The binder covers a largely helical surface of a DUF1492 domain-containing protein from Bacilli, where the target's N-terminal stretch lies beside helical segments from further along the chain. Charged and polar side chains make up most of this surface, with some leucines and aromatic rings among them.

The target sequence is: MEAKEYLKQTDGLQHHIDLLKIEVEQLQLQSQSVQGVEYGERISSPNRNTEAPFVRCLLRKQAVEEQIKREEEYLSSLKLDISDAIDKLDSVDERILLRARYINSSSWDEIANQLNYSLRSTHRIHAQALQHFVIPK

The binder, a helical minibinder of 93 residues, starts as: SPSEAQIFAIAEAYFQVAFKALKKKFGKKDPKLFEKLAKKFRALIYGAAFWFLEDRDAIEAAGGGKDAEEKEAKAMEKFIKRSKELIEEAKEL

Predicted structure:
Amino acid sequence: MEAKEYLKQTDGLQHHIDLLKIEVEQLQLQSQSVQGVEYGERISSPNRNTEAPFVRCLLRKQAVEEQIKREEEYLSSLKLDISDAIDKLDSVDERILLRARYINSSSWDEIANQLNYSLRSTHRIHAQALQHFVIPK
Amino acid sequence: SPSEAQIFAIAEAYFQVAFKALKKKFGKKDPKLFEKLAKKFRALIYGAAFWFLEDRDAIEAAGGGKDAEEKEAKAMEKFIKRSKELIEEAKEL
Repeated sequence: MEAKEYLKQTDGLQHHIDLLKIEVEQLQLQSQSVQGVEYGERISSPNRNTEAPFVRCLLRKQAVEEQIKREEEYLSSLKLDISDAIDKLDSVDERILLRARYINSSSWDEIANQLNYSLRSTHRIHAQALQHFVIPK
Repeated sequence: SPSEAQIFAIAEAYFQVAFKALKKKFGKKDPKLFEKLAKKFRALIYGAAFWFLEDRDAIEAAGGGKDAEEKEAKAMEKFIKRSKELIEEAKEL
């Protein structure tokens, strides 16, 4: 496994967590829509079938929220392992760059400004940092 | 050149192959291990997709250059190859 492949796991995990958070928002809106129908039109439609869709929606939302929690814990654990591996690099610039990029999710422009380097130099330091990086066991 | 949404659709298709293999082997027998492995393989396959998108952005930022199409094709080939290798690793567990 190459160092960049290992480090890019943070992007993959964050993307999935963001998708799950969008799903929670959509389930919240769906539950409010079902709940609004129950209160607004109750007199004209005394059917209990609307309770089952509402309950299923809330149970699904809770299950997705628990999954988000577990995925965030996994991402946090991975970032701790990455942080420890970064600290073993001899170069201060390489440590700052990898931490900014893969722990703090900074853009290349933000990293270049933080290091006071050009974008070209920033990408060169990134390549050097990847060569020196040792994937934790 | 495929859109970002098309790249993620390809990554999802590859992940679903790995996911089904993991679910068949571990889903009922060891659900905790199944969930851990599914998270790992999703992170790796989507990580490869993000690596392709980063390479393509870098090619475009450099003004394309003489070899822009060839560089992008090599980046795409790498994404596909690594995703397929990850699927085989998932099947062999």

All structures and binding effects here come from computation, not experiment. Each candidate is made from the parent sequence, meaning the best design so far, and replaces it only if it does better.

The first candidate, L44N, changes a leucine in the binder's second helix that rests against target M1 and Q9. Predicted affinity falls sharply, and the binder can no longer be placed with confidence. The leucine probably supplies a nonpolar seat that a shorter, polar amide cannot.

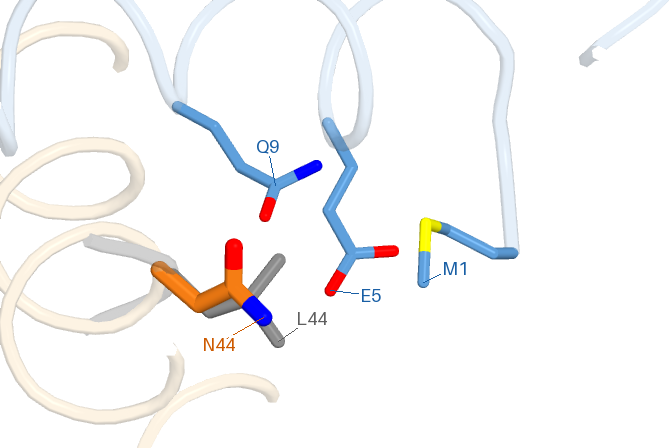
L44N is laid onto the parent's pose near target M1, E5 and Q9, with the old side chain gray, the new one orange and target residues blue. These views use one predicted model apiece and draw its polar contacts as dashes; some don't hold up in repeat predictions, and the text doesn't count them.

F8N, in the first helix, replaces a ring lying against target H15. Predicted binding is much weaker. The asparagine hydrogen-bonds to H15 and touches target L19, but other contacts shift, and binder E35 and K39 lose target R70 and E71. The hydrogen bond seems a poor exchange for ring packing.

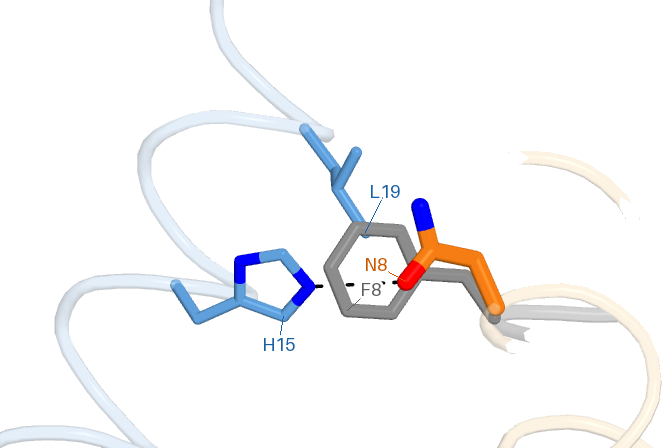
F8N is shown with target H15 and L19, the old binder laid onto the new pose.

W51S exchanges the second-helix tryptophan that covers target K4 and E5. The modelled interaction gets far weaker, with no reliable bound arrangement. Serine may be too short to reach those side chains.

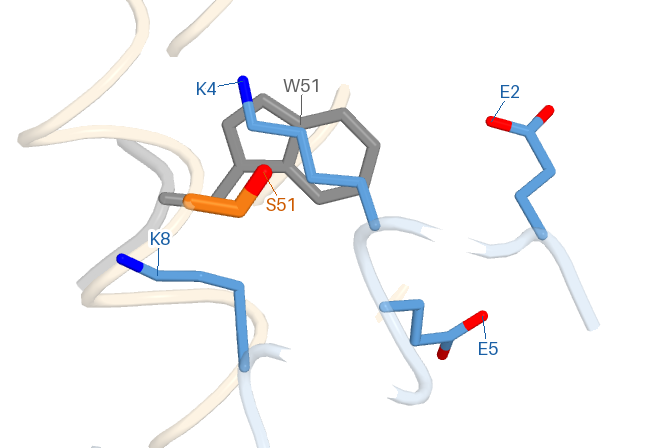
W51S appears beside target E2, K4, E5 and K8.

A43P alters an alanine in the same helix, tucked against target Q9 and L13. This is predicted to impair binding severely, and the pose becomes uncertain. Proline lacks the backbone NH needed for helical hydrogen bonding, so it likely distorts the helix where it meets the target.

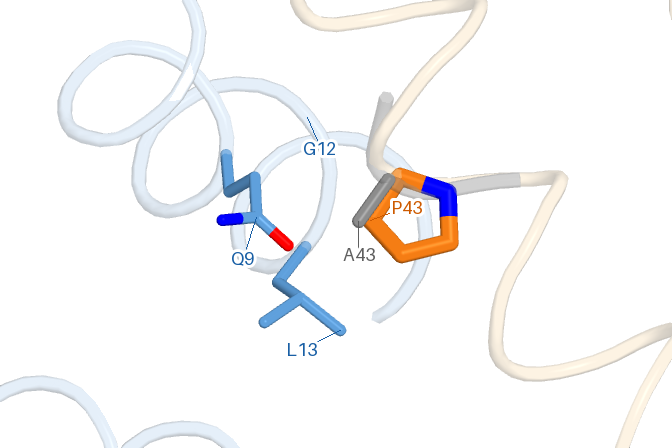
A43P is drawn with target Q9, G12 and L13.

With F8V, the phenylalanine against target H15 becomes valine. Predicted affinity falls. Valine loses H15 and only grazes target L19, and the contacts with target R70 and E71 again disappear. Hydrophobicity alone is apparently not enough here, which suggests that the ring's shape matters.

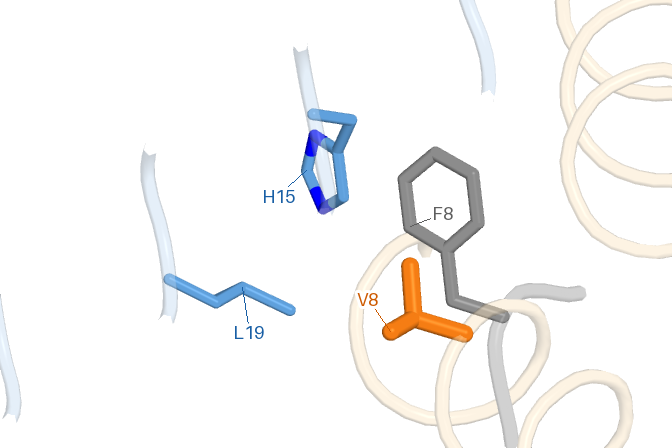
Target H15 and L19 accompany F8V.

E54K reverses the charge of a second-helix glutamate that forms salt bridges with target K4, K8 and R101, and both hydrogen-bonds to and leans on target W108. Predicted binding is far weaker, and no convincing complex emerges. A lysine would presumably be repelled by this basic cluster.

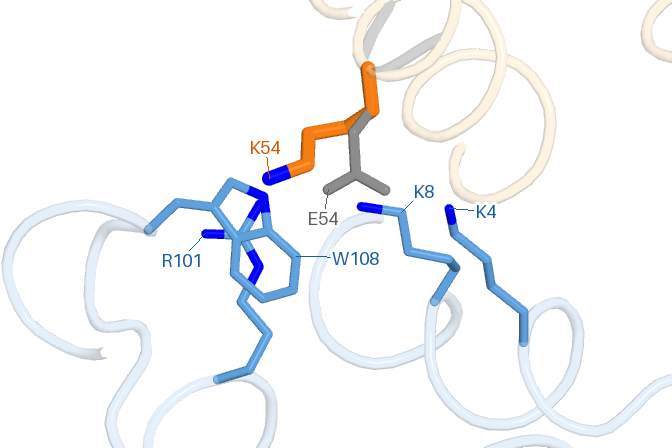
E54K is overlaid on the parent's pose with target K4, K8, R101 and W108.

Toward the other end of that helix, E35I replaces the glutamate that lies along target R70 and pairs with its charge. The substitution is predicted to diminish binding greatly, leaving the binder's position unresolved. Loss of the salt bridge is the simplest explanation.

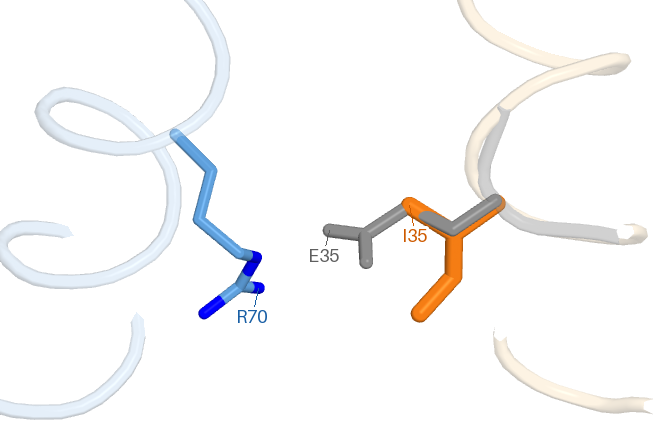
E35I is laid onto the parent's pose beside target R70.

E54W puts tryptophan in place of the glutamate held by target K4, K8, R101 and W108. Predicted affinity falls steeply, again without a trustworthy pose. Since lysine and tryptophan fare alike, the site probably needs the carboxylate, though their extra bulk may also count.

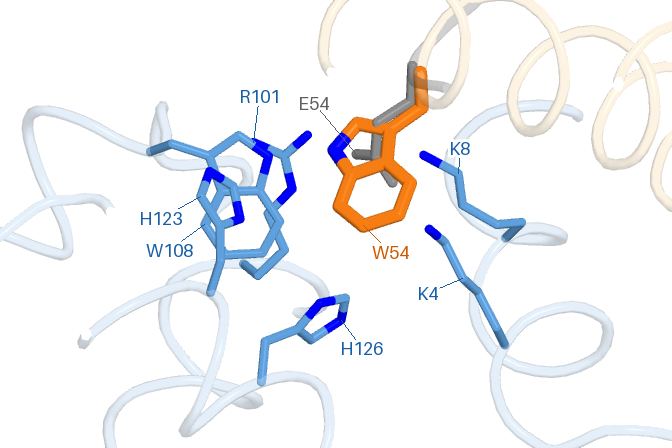
E54W is overlaid on the parent's pose among target K4, K8, R101, W108, H123 and H126.

K36L changes a second-helix lysine that has no persistent contact with the target. The modelled interaction gets stronger. The leucine settles against target Y74, plausibly giving the ring a firmer nonpolar partner than a flexible, charged lysine. K36L enters the parent sequence.

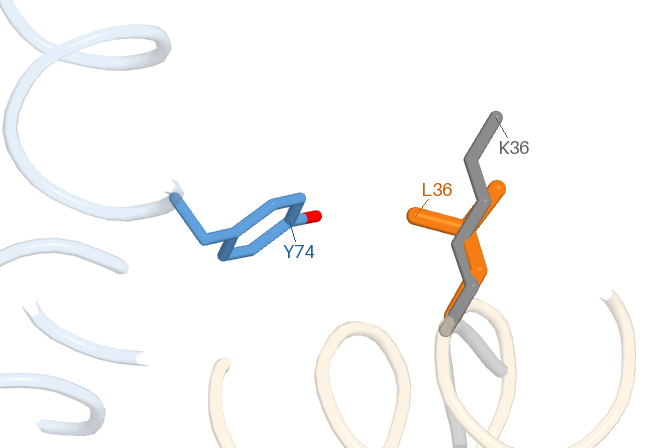
K36L is shown next to target Y74.

G47Q adds a side chain where the second helix just brushes target K8 and G12. Predicted binding is much weaker, and the docking is uncertain. With glycine facing glycine, the helices probably approach too closely to admit glutamine.

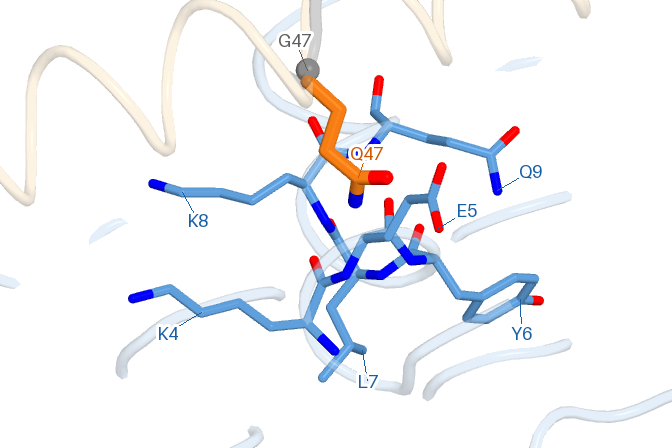
G47Q is laid onto the parent's pose along target K4, E5, Y6, L7, K8 and Q9.

G47V places a compact nonpolar group at the same spot by target K8 and G12. It is predicted to impair binding heavily, and yields no dependable pose. A similar result from polar and nonpolar side chains points to a lack of room.

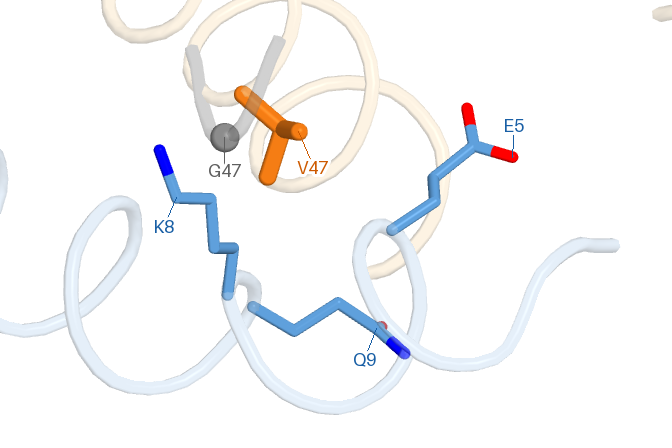
G47V appears with target E5, K8 and Q9.

E35D shortens the acidic side chain paired with target R70. Predicted affinity is essentially unchanged, so the parent sequence keeps glutamate. Aspartate preserves the salt bridge without the packing. Set beside E35I, this suggests that charge matters more than length.

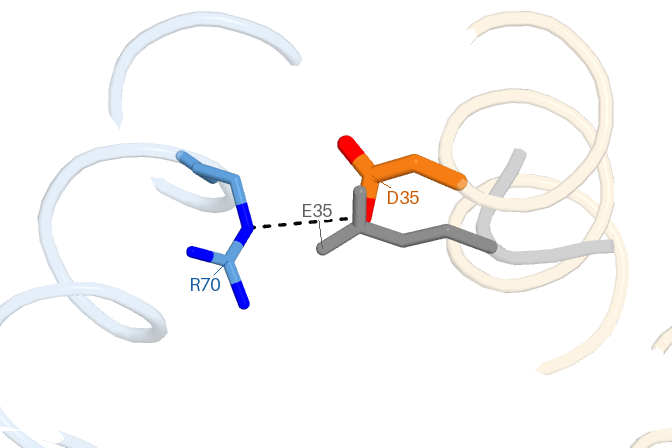
E35D is drawn beside target R70.

R42S trims a second-helix arginine that rests on target H16. The modelled interaction stays about as strong, and the substitution is not kept. Serine still touches H16 and hydrogen-bonds to it. Changes elsewhere may cancel out: binder Y46 gains target L19, for example, while binder L36 loses target Y74.

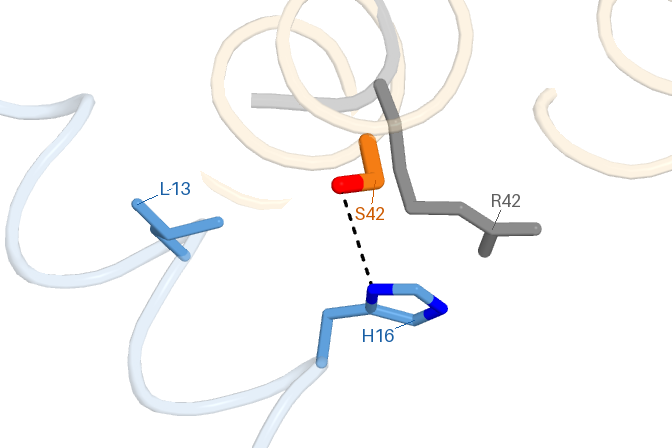
Target L13 and H16 are shown around R42S.

K39I replaces a second-helix lysine lying against target E71 and Y74. Predicted affinity rises markedly. Isoleucine keeps those neighbours and adds target L13 and R70, although binder A43 loses its own contact with L13. The branched hydrocarbon likely fills the space between the target helices without the cost of burying a charge. K39I joins K36L in the parent sequence.

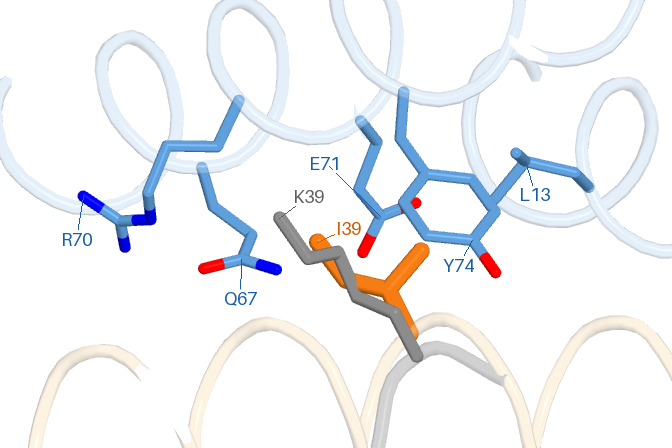
K39I is shown among target L13, Q67, R70, E71 and Y74.

A43L enlarges the alanine that now sits against target Q9. This is predicted to diminish binding drastically, and no well-defined complex results. Leucine suits a helix, so crowding is the likelier cause, one turn from binder G47.

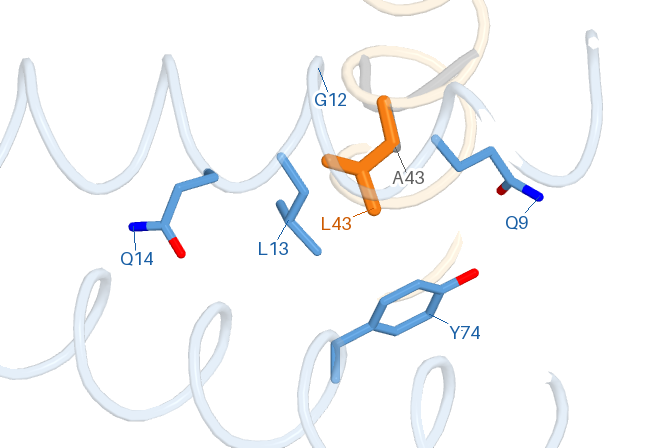
A43L is overlaid on the parent's pose with target Q9, G12, L13, Q14 and Y74.

W51N swaps the tryptophan over target K4 and E5 for asparagine. Predicted binding is about the same, and tryptophan stays. Asparagine only skims target K4, E5 and K8, while binder R82 regains packing against E5. These contacts do not explain why asparagine is tolerated when serine was not. Its longer amide may help, or the improved parent sequence may depend less on this position.

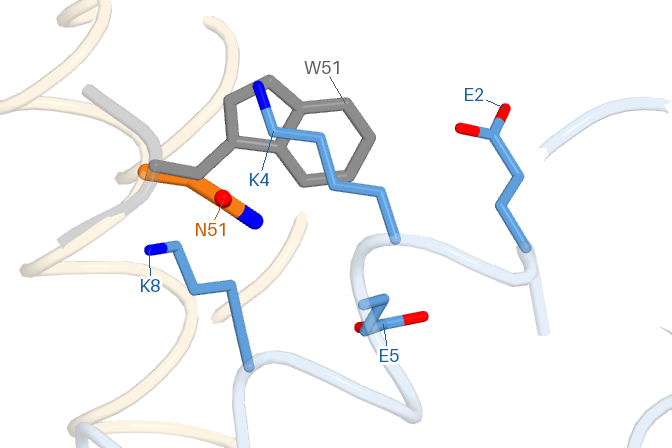
W51N is drawn near target E2, K4, E5 and K8.

I39Y puts a ring where isoleucine meets target L13, R70, E71 and Y74. Predicted affinity holds roughly level, so isoleucine remains. Tyrosine gives up L13 but keeps the rest and hydrogen-bonds to R70, apparently an even trade.

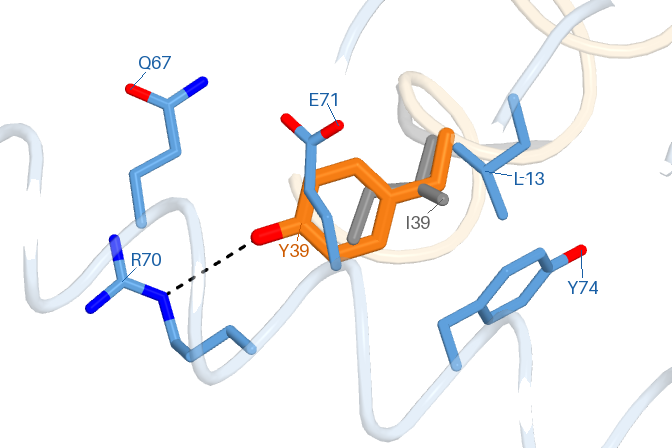
Target L13, Q67, R70, E71 and Y74 are drawn around I39Y.

F8H changes the ring that lies against target H15. The modelled interaction hardly changes in strength, and phenylalanine is retained. Histidine maintains the packing on H15 that asparagine and valine lost, supporting the idea that a flat aromatic ring is what counts.

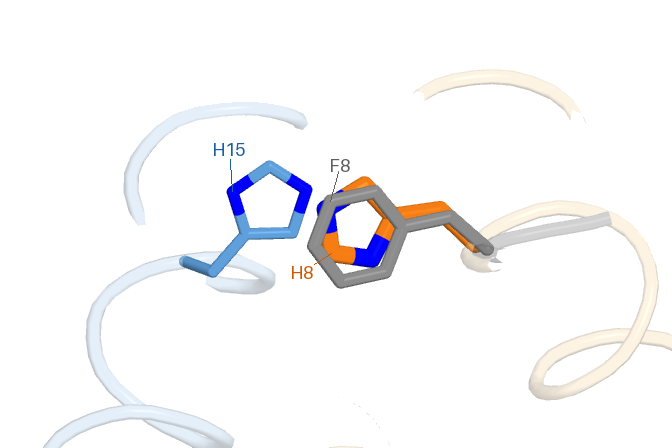
F8H appears alongside target H15.

F50T replaces a second-helix phenylalanine spread over target D11, G12 and H15. It is predicted to improve binding, and is carried forward. Threonine touches only D11, but binder R42 gains a salt bridge to target E71, binder A43 recovers target L13, and binder W51 reaches target K8. The smaller side chain may let the whole helix seat more closely.

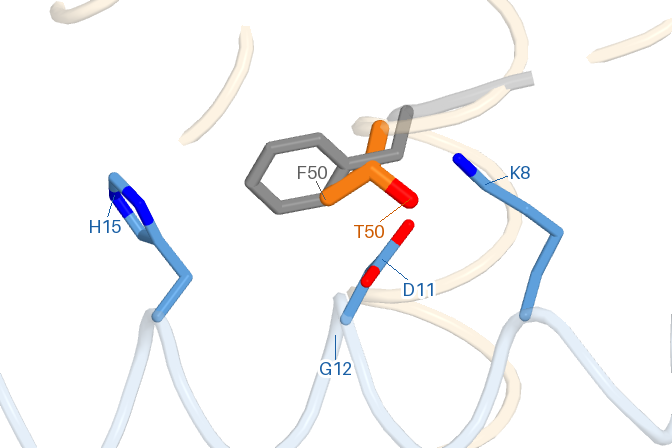
F50T is shown with target K8, D11, G12 and H15.

The best design overall is K36L/K39I/F50T, with a confidently modelled interface and much stronger predicted binding than the start.

Its sequence is: SPSEAQIFAIAEAYFQVAFKALKKKFGKKDPKLFELLAIKFRALIYGAATWFLEDRDAIEAAGGGKDAEEKEAKAMEKFIKRSKELIEEAKEL

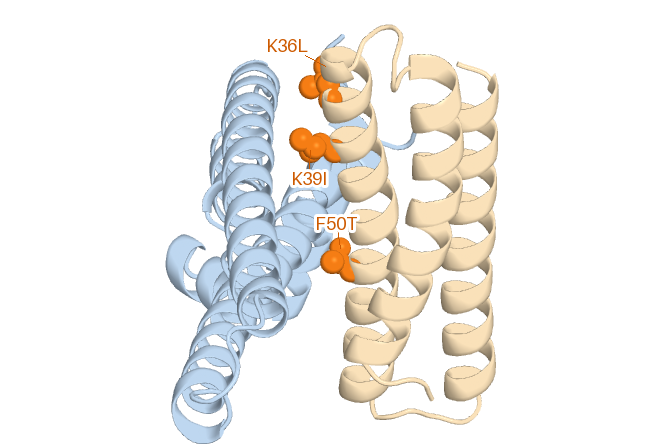
The whole final complex shows the target in pale blue and the binder in pale orange, with the K36L/K39I/F50T side chains as orange spheres.

The predictions favor a binder that lays one helix closely along this target, with an acidic residue toward each end. Binder E54 meets target K4, K8, R101 and W108, while either glutamate or aspartate at binder position 35 pairs with target R70. Beside that pair, the target surface around Y74 and L13 favors uncharged packing over lysine: leucine at binder position 36, and isoleucine or tyrosine at 39. The middle of the helix does best with small residues at A43 and G47, and with L44 against target M1 and Q9. Threonine is preferred to phenylalanine at binder position 50, and position 8 is best served by a ring, phenylalanine or histidine, against target H15.

There is some latitude at binder position 42, which accepts serine, whereas W51 is safer kept, given its mixed results. The predictions argue against removing either acidic anchor, making position 44 polar, losing the ring at 8, putting proline at 43, or adding bulk at 43 or 47, where binder and target appear to leave little room.